A binder for this site has to cover the exposed face of a β-sheet, where aromatic and aliphatic side chains lie among serines, glycines and charged groups. The chemical problem is to bury the oily surface without leaving polar groups stranded. The target is a DUF2188 domain-containing protein from Luteibacter anthropi, and the binder is an 87-residue minibinder. Every structure and outcome here is a computational prediction, and none comes from an assay.

The target sequence is MSPIFIFYPEINGRSWRVLVSGGKKTEFAKEGQAVAFAMSSAETLKRRGRAVKVFKESLAGHWVQLPIPVSSTQLPLGG

The binder starts as MNEKEKLEELKRRSHEILEKYFGKNYDREKLDIMIDFVAEEAEGVPLEEIVRLVEEDFRAAKKKGLSANEAMKAMVFGFAERFSENN

Predicted starting complex, target first:
Amino acid sequence: MSPIFIFYPEINGRSWRVLVSGGKKTEFAKEGQAVAFAMSSAETLKRRGRAVKVFKESLAGHWVQLPIPVSSTQLPLGG
Amino acid sequence: MNEKEKLEELKRRSHEILEKYFGKNYDREKLDIMIDFVAEEAEGVPLEEIVRLVEEDFRAAKKKGLSANEAMKAMVFGFAERFSENN
Repeated sequence: MSPIFIFYPEINGRSWRVLVSGGKKTEFAKEGQAVAFAMSSAETLKRRGRAVKVFKESLAGHWVQLPIPVSSTQLPLGG
Repeated sequence: MNEKEKLEELKRRSHEILEKYFGKNYDREKLDIMIDFVAEEAEGVPLEEIVRLVEEDFRAAKKKGLSANEAMKAMVFGFAERFSENN
């Protein structure tokens, strides 16, 4: 399973950070931008056949799993 | 050691190490999920080397006075930094 993490800004920072395995660390000024990037990254990994989950850090420091919006997803290709 | 066995042992060792420095009051599922990331990021790296890095990161976090949650995050960013395309 390939997790993607969206981290709540640090106390001294204002940026939302996103981690994707094999990708570079990416920062965004706004939560919506971070979420959008995480979902785009998740879609890419899913198209490559990876089992993917997106986790956002809450203010309290817990993971909240976000649903990936493209749920009518991979049609069986032949077979 | 196959990759499934390596992942399970890495999780066991990582819990053991975190508990050594921070005690047992932490979100165990959160660490399991973060180790999934670590294992994928450090694909091909020997288990003992990954464990050494995990311990270095948790030890450094304890020395800085971080919480267990903060330590887990510092560890994950440490692995992202070590194995990122832009490193």

Two binder helices face the sheet. From helix 2, I33, M34 and F37 cover the target's F5 and its neighbors, K30 pairs with the target's E57, and E40 and E41 reach its polar edge around S21. From helix 4, F77 and A80 meet the target's L19. Each round makes replacements in the parent sequence, meaning the best binder so far, and is judged against it.

We begin with A80N, which is predicted to be helpful. Alanine simply touches the target's L19. Asparagine keeps that contact and adds a hydrogen bond to the backbone of the target's G23, which plausibly outweighs the loss of a salt bridge between binder E81 and target K25. A80N joins the parent sequence.

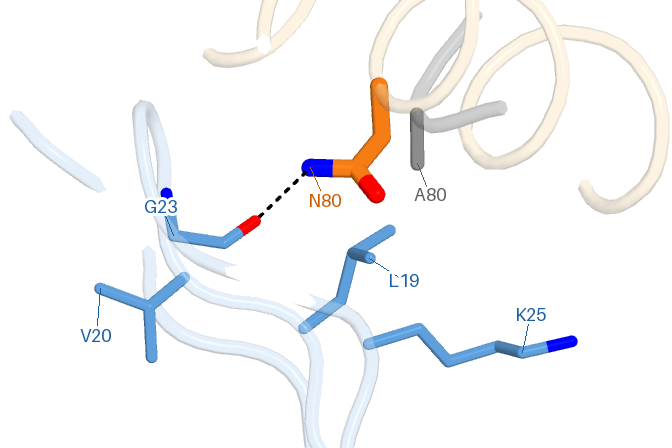
A80N near the target's L19, V20, G23 and K25, with the old side chain gray, the new one orange and target residues blue. Here and below, any dashes link polar atoms that lie close in one sampled model; only those that persist from model to model count as bonds in the text.

G78A, also in helix 4, is predicted to be harmless but no improvement. Neither residue makes steady contact with the target. Alanine generally suits a helix better than glycine, but no benefit shows here, so glycine stays.

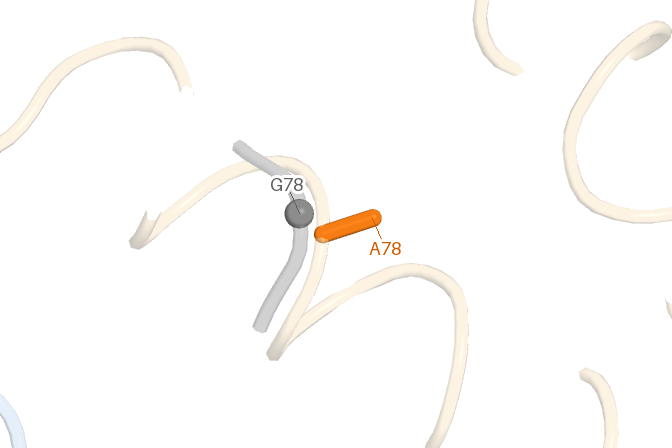
G78A, with no target residue close enough to be drawn.

Next comes N80V, and it ranks worse. Valine still touches the target's L19, but its side chain cannot hydrogen-bond to the G23 backbone. The salt bridge from binder K30 to target E57 also goes. We can infer that hydrophobic contact alone does not do asparagine's job.

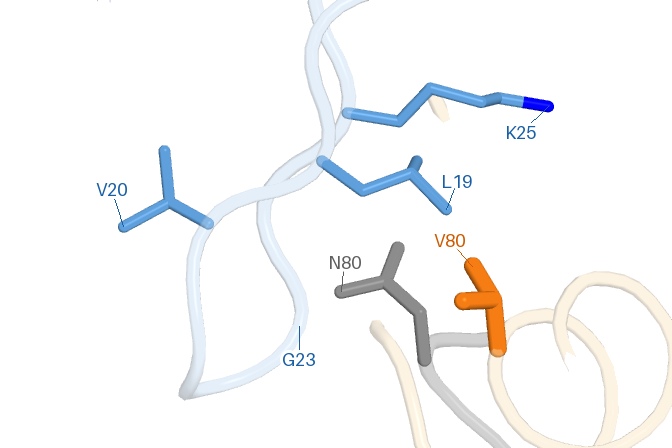
N80V beside the target's L19, V20, G23 and K25.

E40D, in helix 2, ranks about level with the parent sequence. The shorter acid preserves both the hydrogen bond to the target's S2 and the salt bridge to its R50, so the chemistry scarcely changes. It is not adopted.

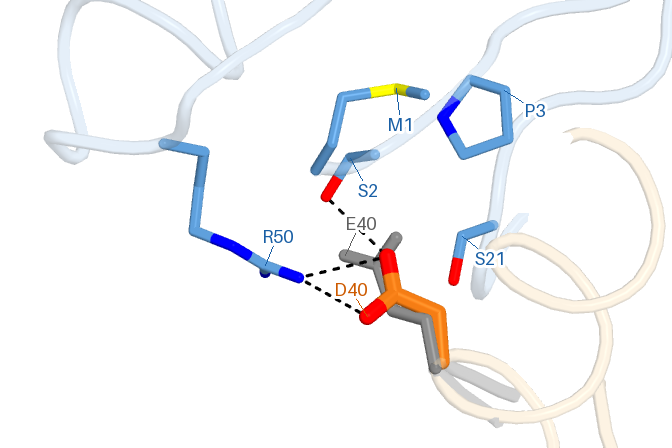
E40D with the target's M1, S2, P3, S21 and R50.

F77Y is computed to be unfavorable. Phenylalanine lies against the target's F7, R17, L19 and K25. Tyrosine loses R17 and gains no hydrogen bond, and binder K30 again loses its salt bridge. The added hydroxyl may shift the ring without earning anything in return.

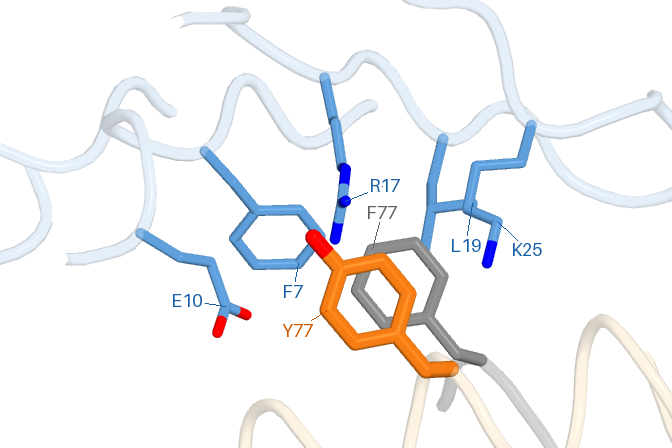
F77Y among the target's F7, E10, R17, L19 and K25.

With E40V, the ranking is essentially unchanged. Valine touches the target's S2 and S21 but gives up the hydrogen bond and the R50 salt bridge. Those polar contacts seem dispensable, perhaps because water competes for them at this edge. The parent sequence keeps glutamate.

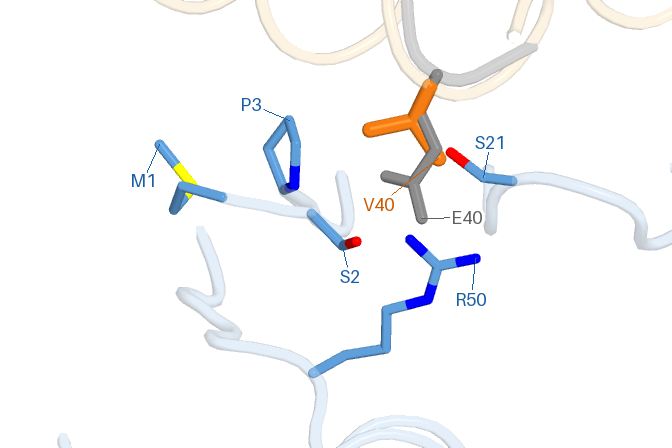
E40V near the target's M1, S2, P3, S21 and R50.

N80D is predicted to be harmful. Aspartate has nearly the shape of asparagine and still meets the target's L19, but the G23 hydrogen bond disappears, as do binder K30's bonds to the target's E57 and G61. A carboxylate cannot donate a hydrogen bond, which suggests that the amide's donor is what matters here.

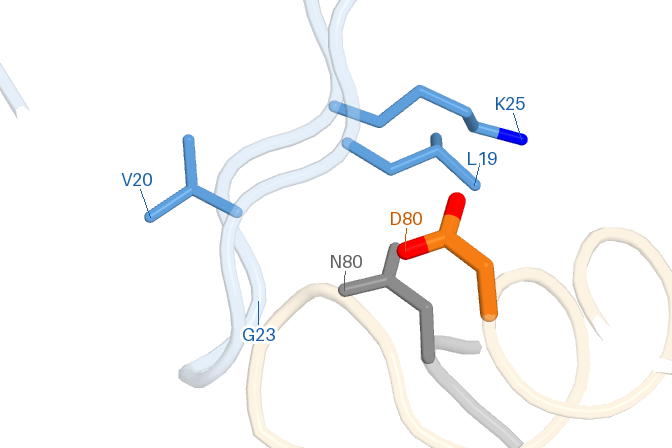
N80D alongside the target's L19, V20, G23 and K25.

The combination D36Y + E41Q + F77T ranks far worse. Y36 keeps the contacts with the target's M1 and P3, and Q41 keeps the hydrogen bond to its G22 backbone. T77, however, only grazes the target's F7, R17 and L19. The missing ring is a likely suspect, though this round cannot separate the replacements.

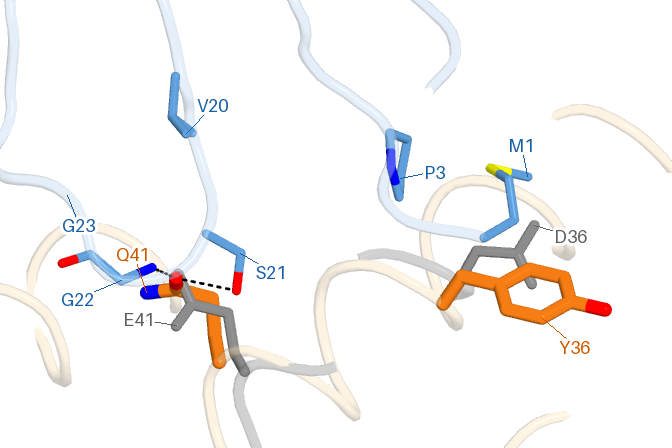
E41Q and D36Y with the target's M1, P3, V20, S21, G22 and G23.

I33A + E40H + E41L is computed to be strongly unfavorable. A33 no longer reaches the target's W63. H40 forms hydrogen bonds with the target's S21 and R50 in place of the salt bridge, and L41 loses the bond to its G22. Hydrophobic and polar contacts change together, so the blame cannot be assigned.

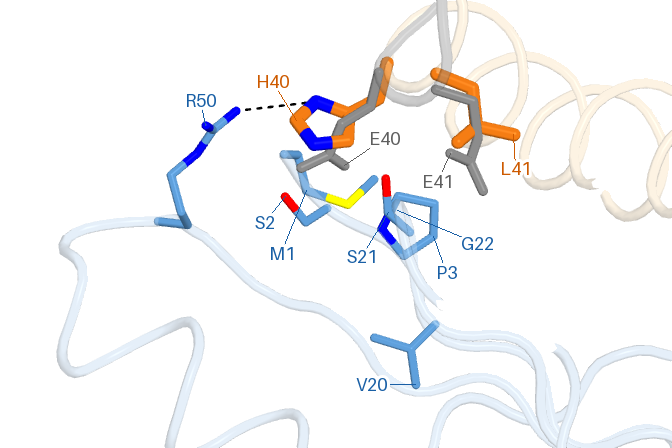
E40H and E41L near the target's M1, S2, P3, V20, S21, G22 and R50.

M34W ranks worse. Methionine touches the target's F5 and W63, and tryptophan adds F7. Yet binder K30 loses its bonds to the target's E57 and G61. A bulky, rigid ring may disturb its neighbors where a flexible chain can adapt.

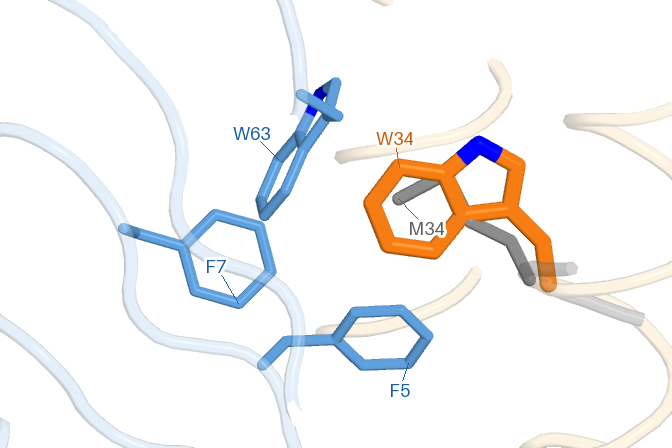
M34W against the target's F5, F7 and W63.

For F37T, the prediction is severely harmful. Phenylalanine spans the target's P3, F5, L19, V20 and S21, while threonine reaches only F5. The likely cost is a gap at the center of the interface.

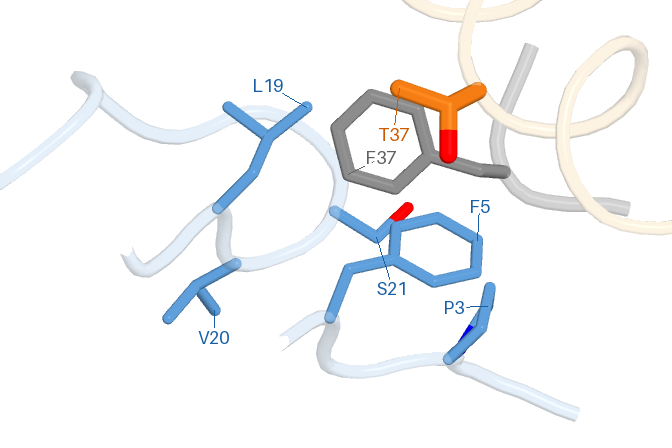
F37T facing the target's P3, F5, L19, V20 and S21.

F37Q also ranks worse, though less dramatically. Glutamine reaches the target's P3, F5 and L19 but misses V20 and S21. Its length probably fills more of the space than threonine does, but a polar amide is a poor substitute for a ring on this surface.

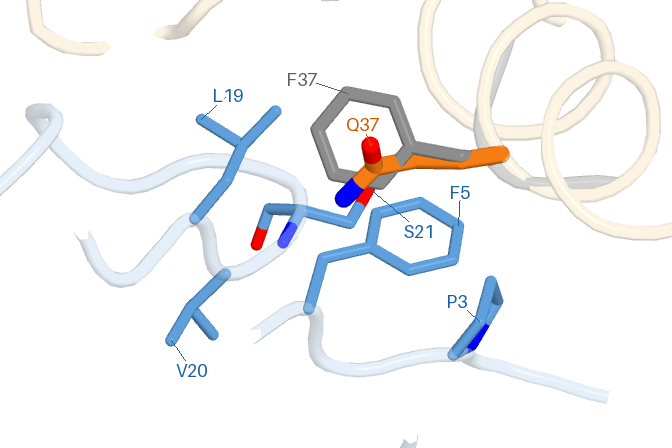
F37Q with the target's P3, F5, L19, V20 and S21.

On its own, E41L is computed to be unfavorable. Leucine touches the target's S21 and hydrogen-bonds to it through the backbone, but the glutamate's bond to G22 is gone, and binder F77 loses the target's K25. Either the lost contacts or leucine's shape could be responsible.

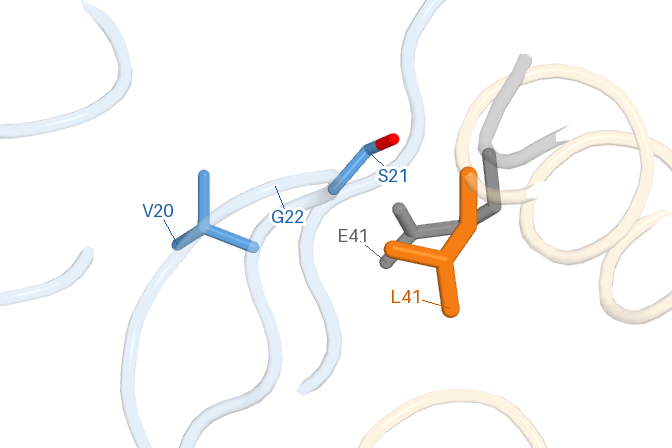
E41L beside the target's V20, S21 and G22.

E40Q + E41L + F77Q ranks far below the parent sequence. Q40 hydrogen-bonds to the target's S21 but leaves S2 and R50, L41 hardly meets the target, and Q77 retains only the target's F7. E41L already ranks worse alone, and removing the ring at 77 may deepen the loss.

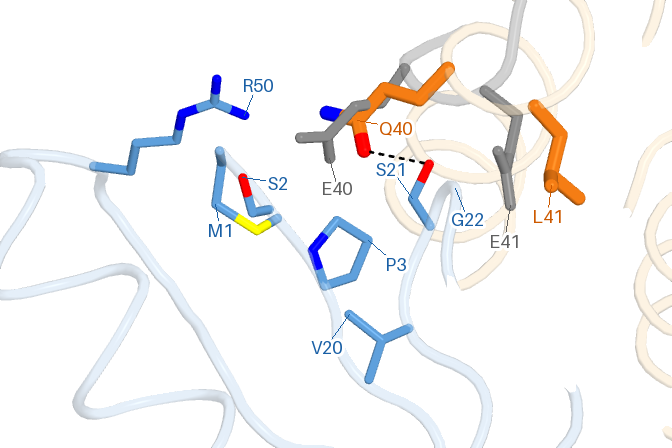
E40Q and E41L near the target's M1, S2, P3, V20, S21, G22 and R50.

D27L + D36E + E40D is predicted to be helpful. In a binder loop, D27 has no steady partner, whereas leucine rests against the target's H62. E36 still touches the target's M1 and P3, and D40 keeps its bonds to S2 and R50 while adding one to S21. Since E40D alone was neutral, the new leucine contact is an attractive explanation, but it is not tested alone. All three replacements enter the parent sequence.

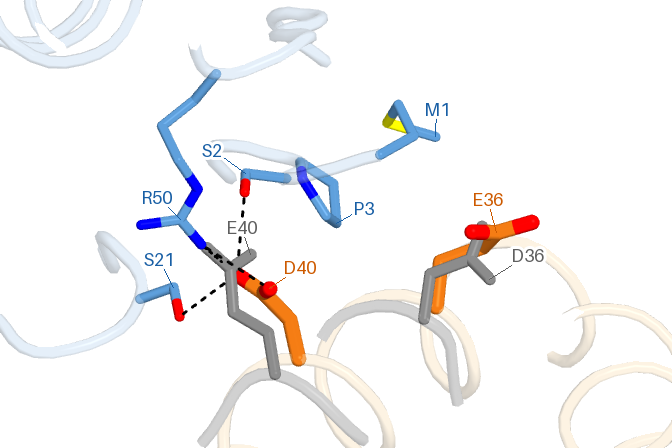
E40D and D36E with the target's M1, S2, P3, S21 and R50.

F37W is computed to be unfavorable. The larger ring keeps most of phenylalanine's partners but loses the target's V20, and neighboring binder E36 comes away from the target's M1 and P3. Taken with threonine and glutamine, this suggests a space closely matched to phenylalanine.

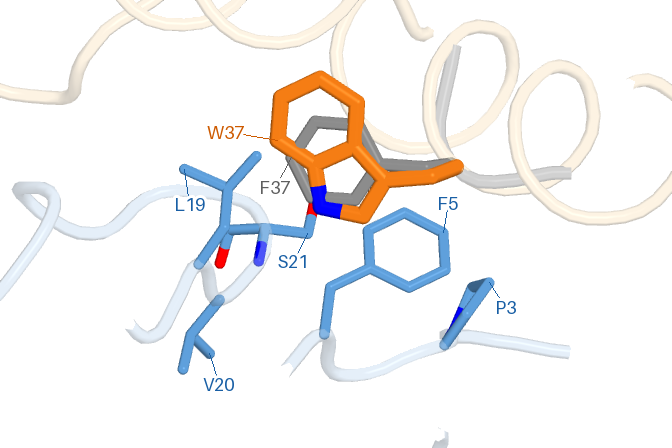
F37W among the target's P3, F5, L19, V20 and S21.

E36F + D40N + N86D ranks much worse. In the parent sequence, these positions meet the target's N-terminus, its S21 and R50, and its K24, respectively. The variant yields no reliable binding arrangement, so there are no new contacts to explain the result.

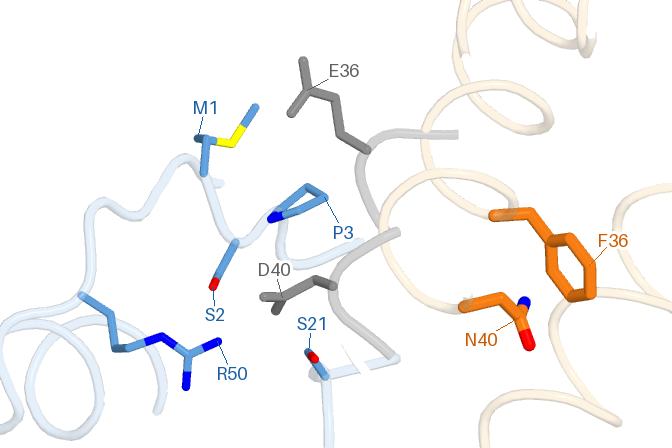
D40N and E36F, laid onto the earlier design's pose, near the target's M1, S2, P3, S21 and R50.

E41V is computed to be favorable. Valine keeps contact with the target's S21 and gives up the bond to G22, but binder N80 now bonds to that backbone as well as to G23. Leucine showed no such compensation, so valine's smaller size may let the target's loop settle against the asparagine. E41V is carried forward.

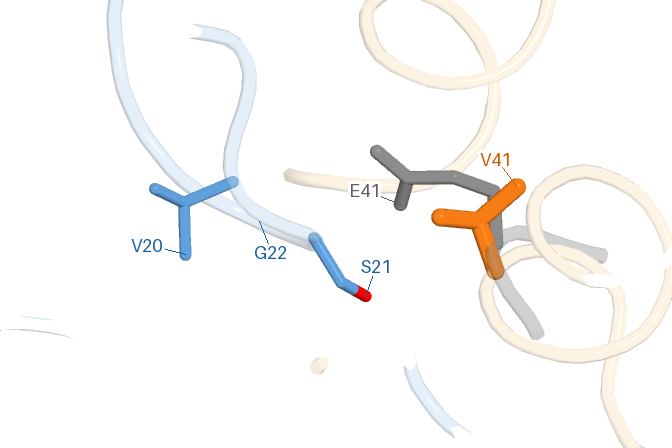
E41V next to the target's V20, S21 and G22.

E36D, which restores the starting residue, is predicted to be harmless, with no gain. Glutamate touches the target's M1, and aspartate touches both M1 and P3. Either acid seems to serve, which makes D36E a less likely source of the earlier improvement. E36 stays.

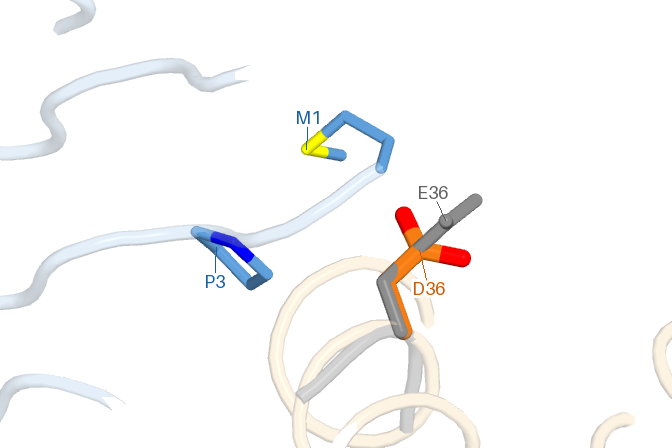
E36D beside the target's M1 and P3.

The best design overall carries D27L + D36E + E40D + E41V + A80N. It ranks far better than the start, and its interface is predicted with confidence.

Its sequence is MNEKEKLEELKRRSHEILEKYFGKNYLREKLDIMIEFVADVAEGVPLEEIVRLVEEDFRAAKKKGLSANEAMKAMVFGFNERFSENN

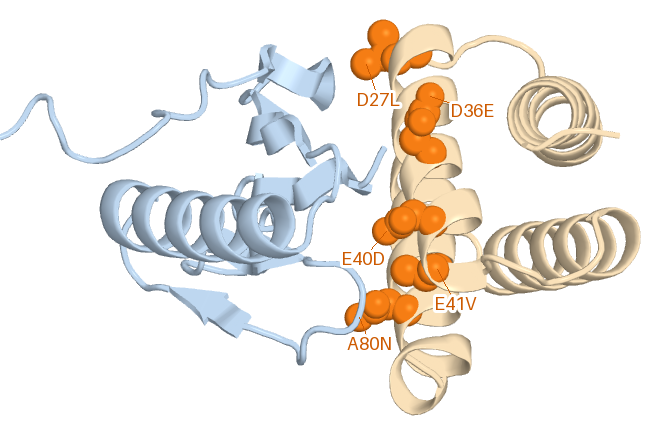
The whole final complex, with the target pale blue, the binder pale orange and side chains that differ from the start as orange spheres.

So what does this target want? The predictions favor a closely fitted hydrophobic center: phenylalanine at binder position 37 over the target's F5 and L19, phenylalanine at 77 over its F7 and L19, and methionine at 34 beside I33, against its F5 and W63. Smaller polar residues or tryptophan at 37, tyrosine at 77 and tryptophan at 34 are best avoided.

Around that center, they favor asparagine at 80 to bond with the target's G22 and G23 backbone, rather than valine or aspartate, and a compact valine at 41, rather than leucine. Leucine at 27, against the target's H62, is a plausible but unisolated benefit. Binder K30 is never replaced, but its salt bridge to the target's E57 vanishes in several variants that rank worse, so it looks worth preserving. The edge is more forgiving in these predictions, accepting either acid at 36 and either acid or valine at 40.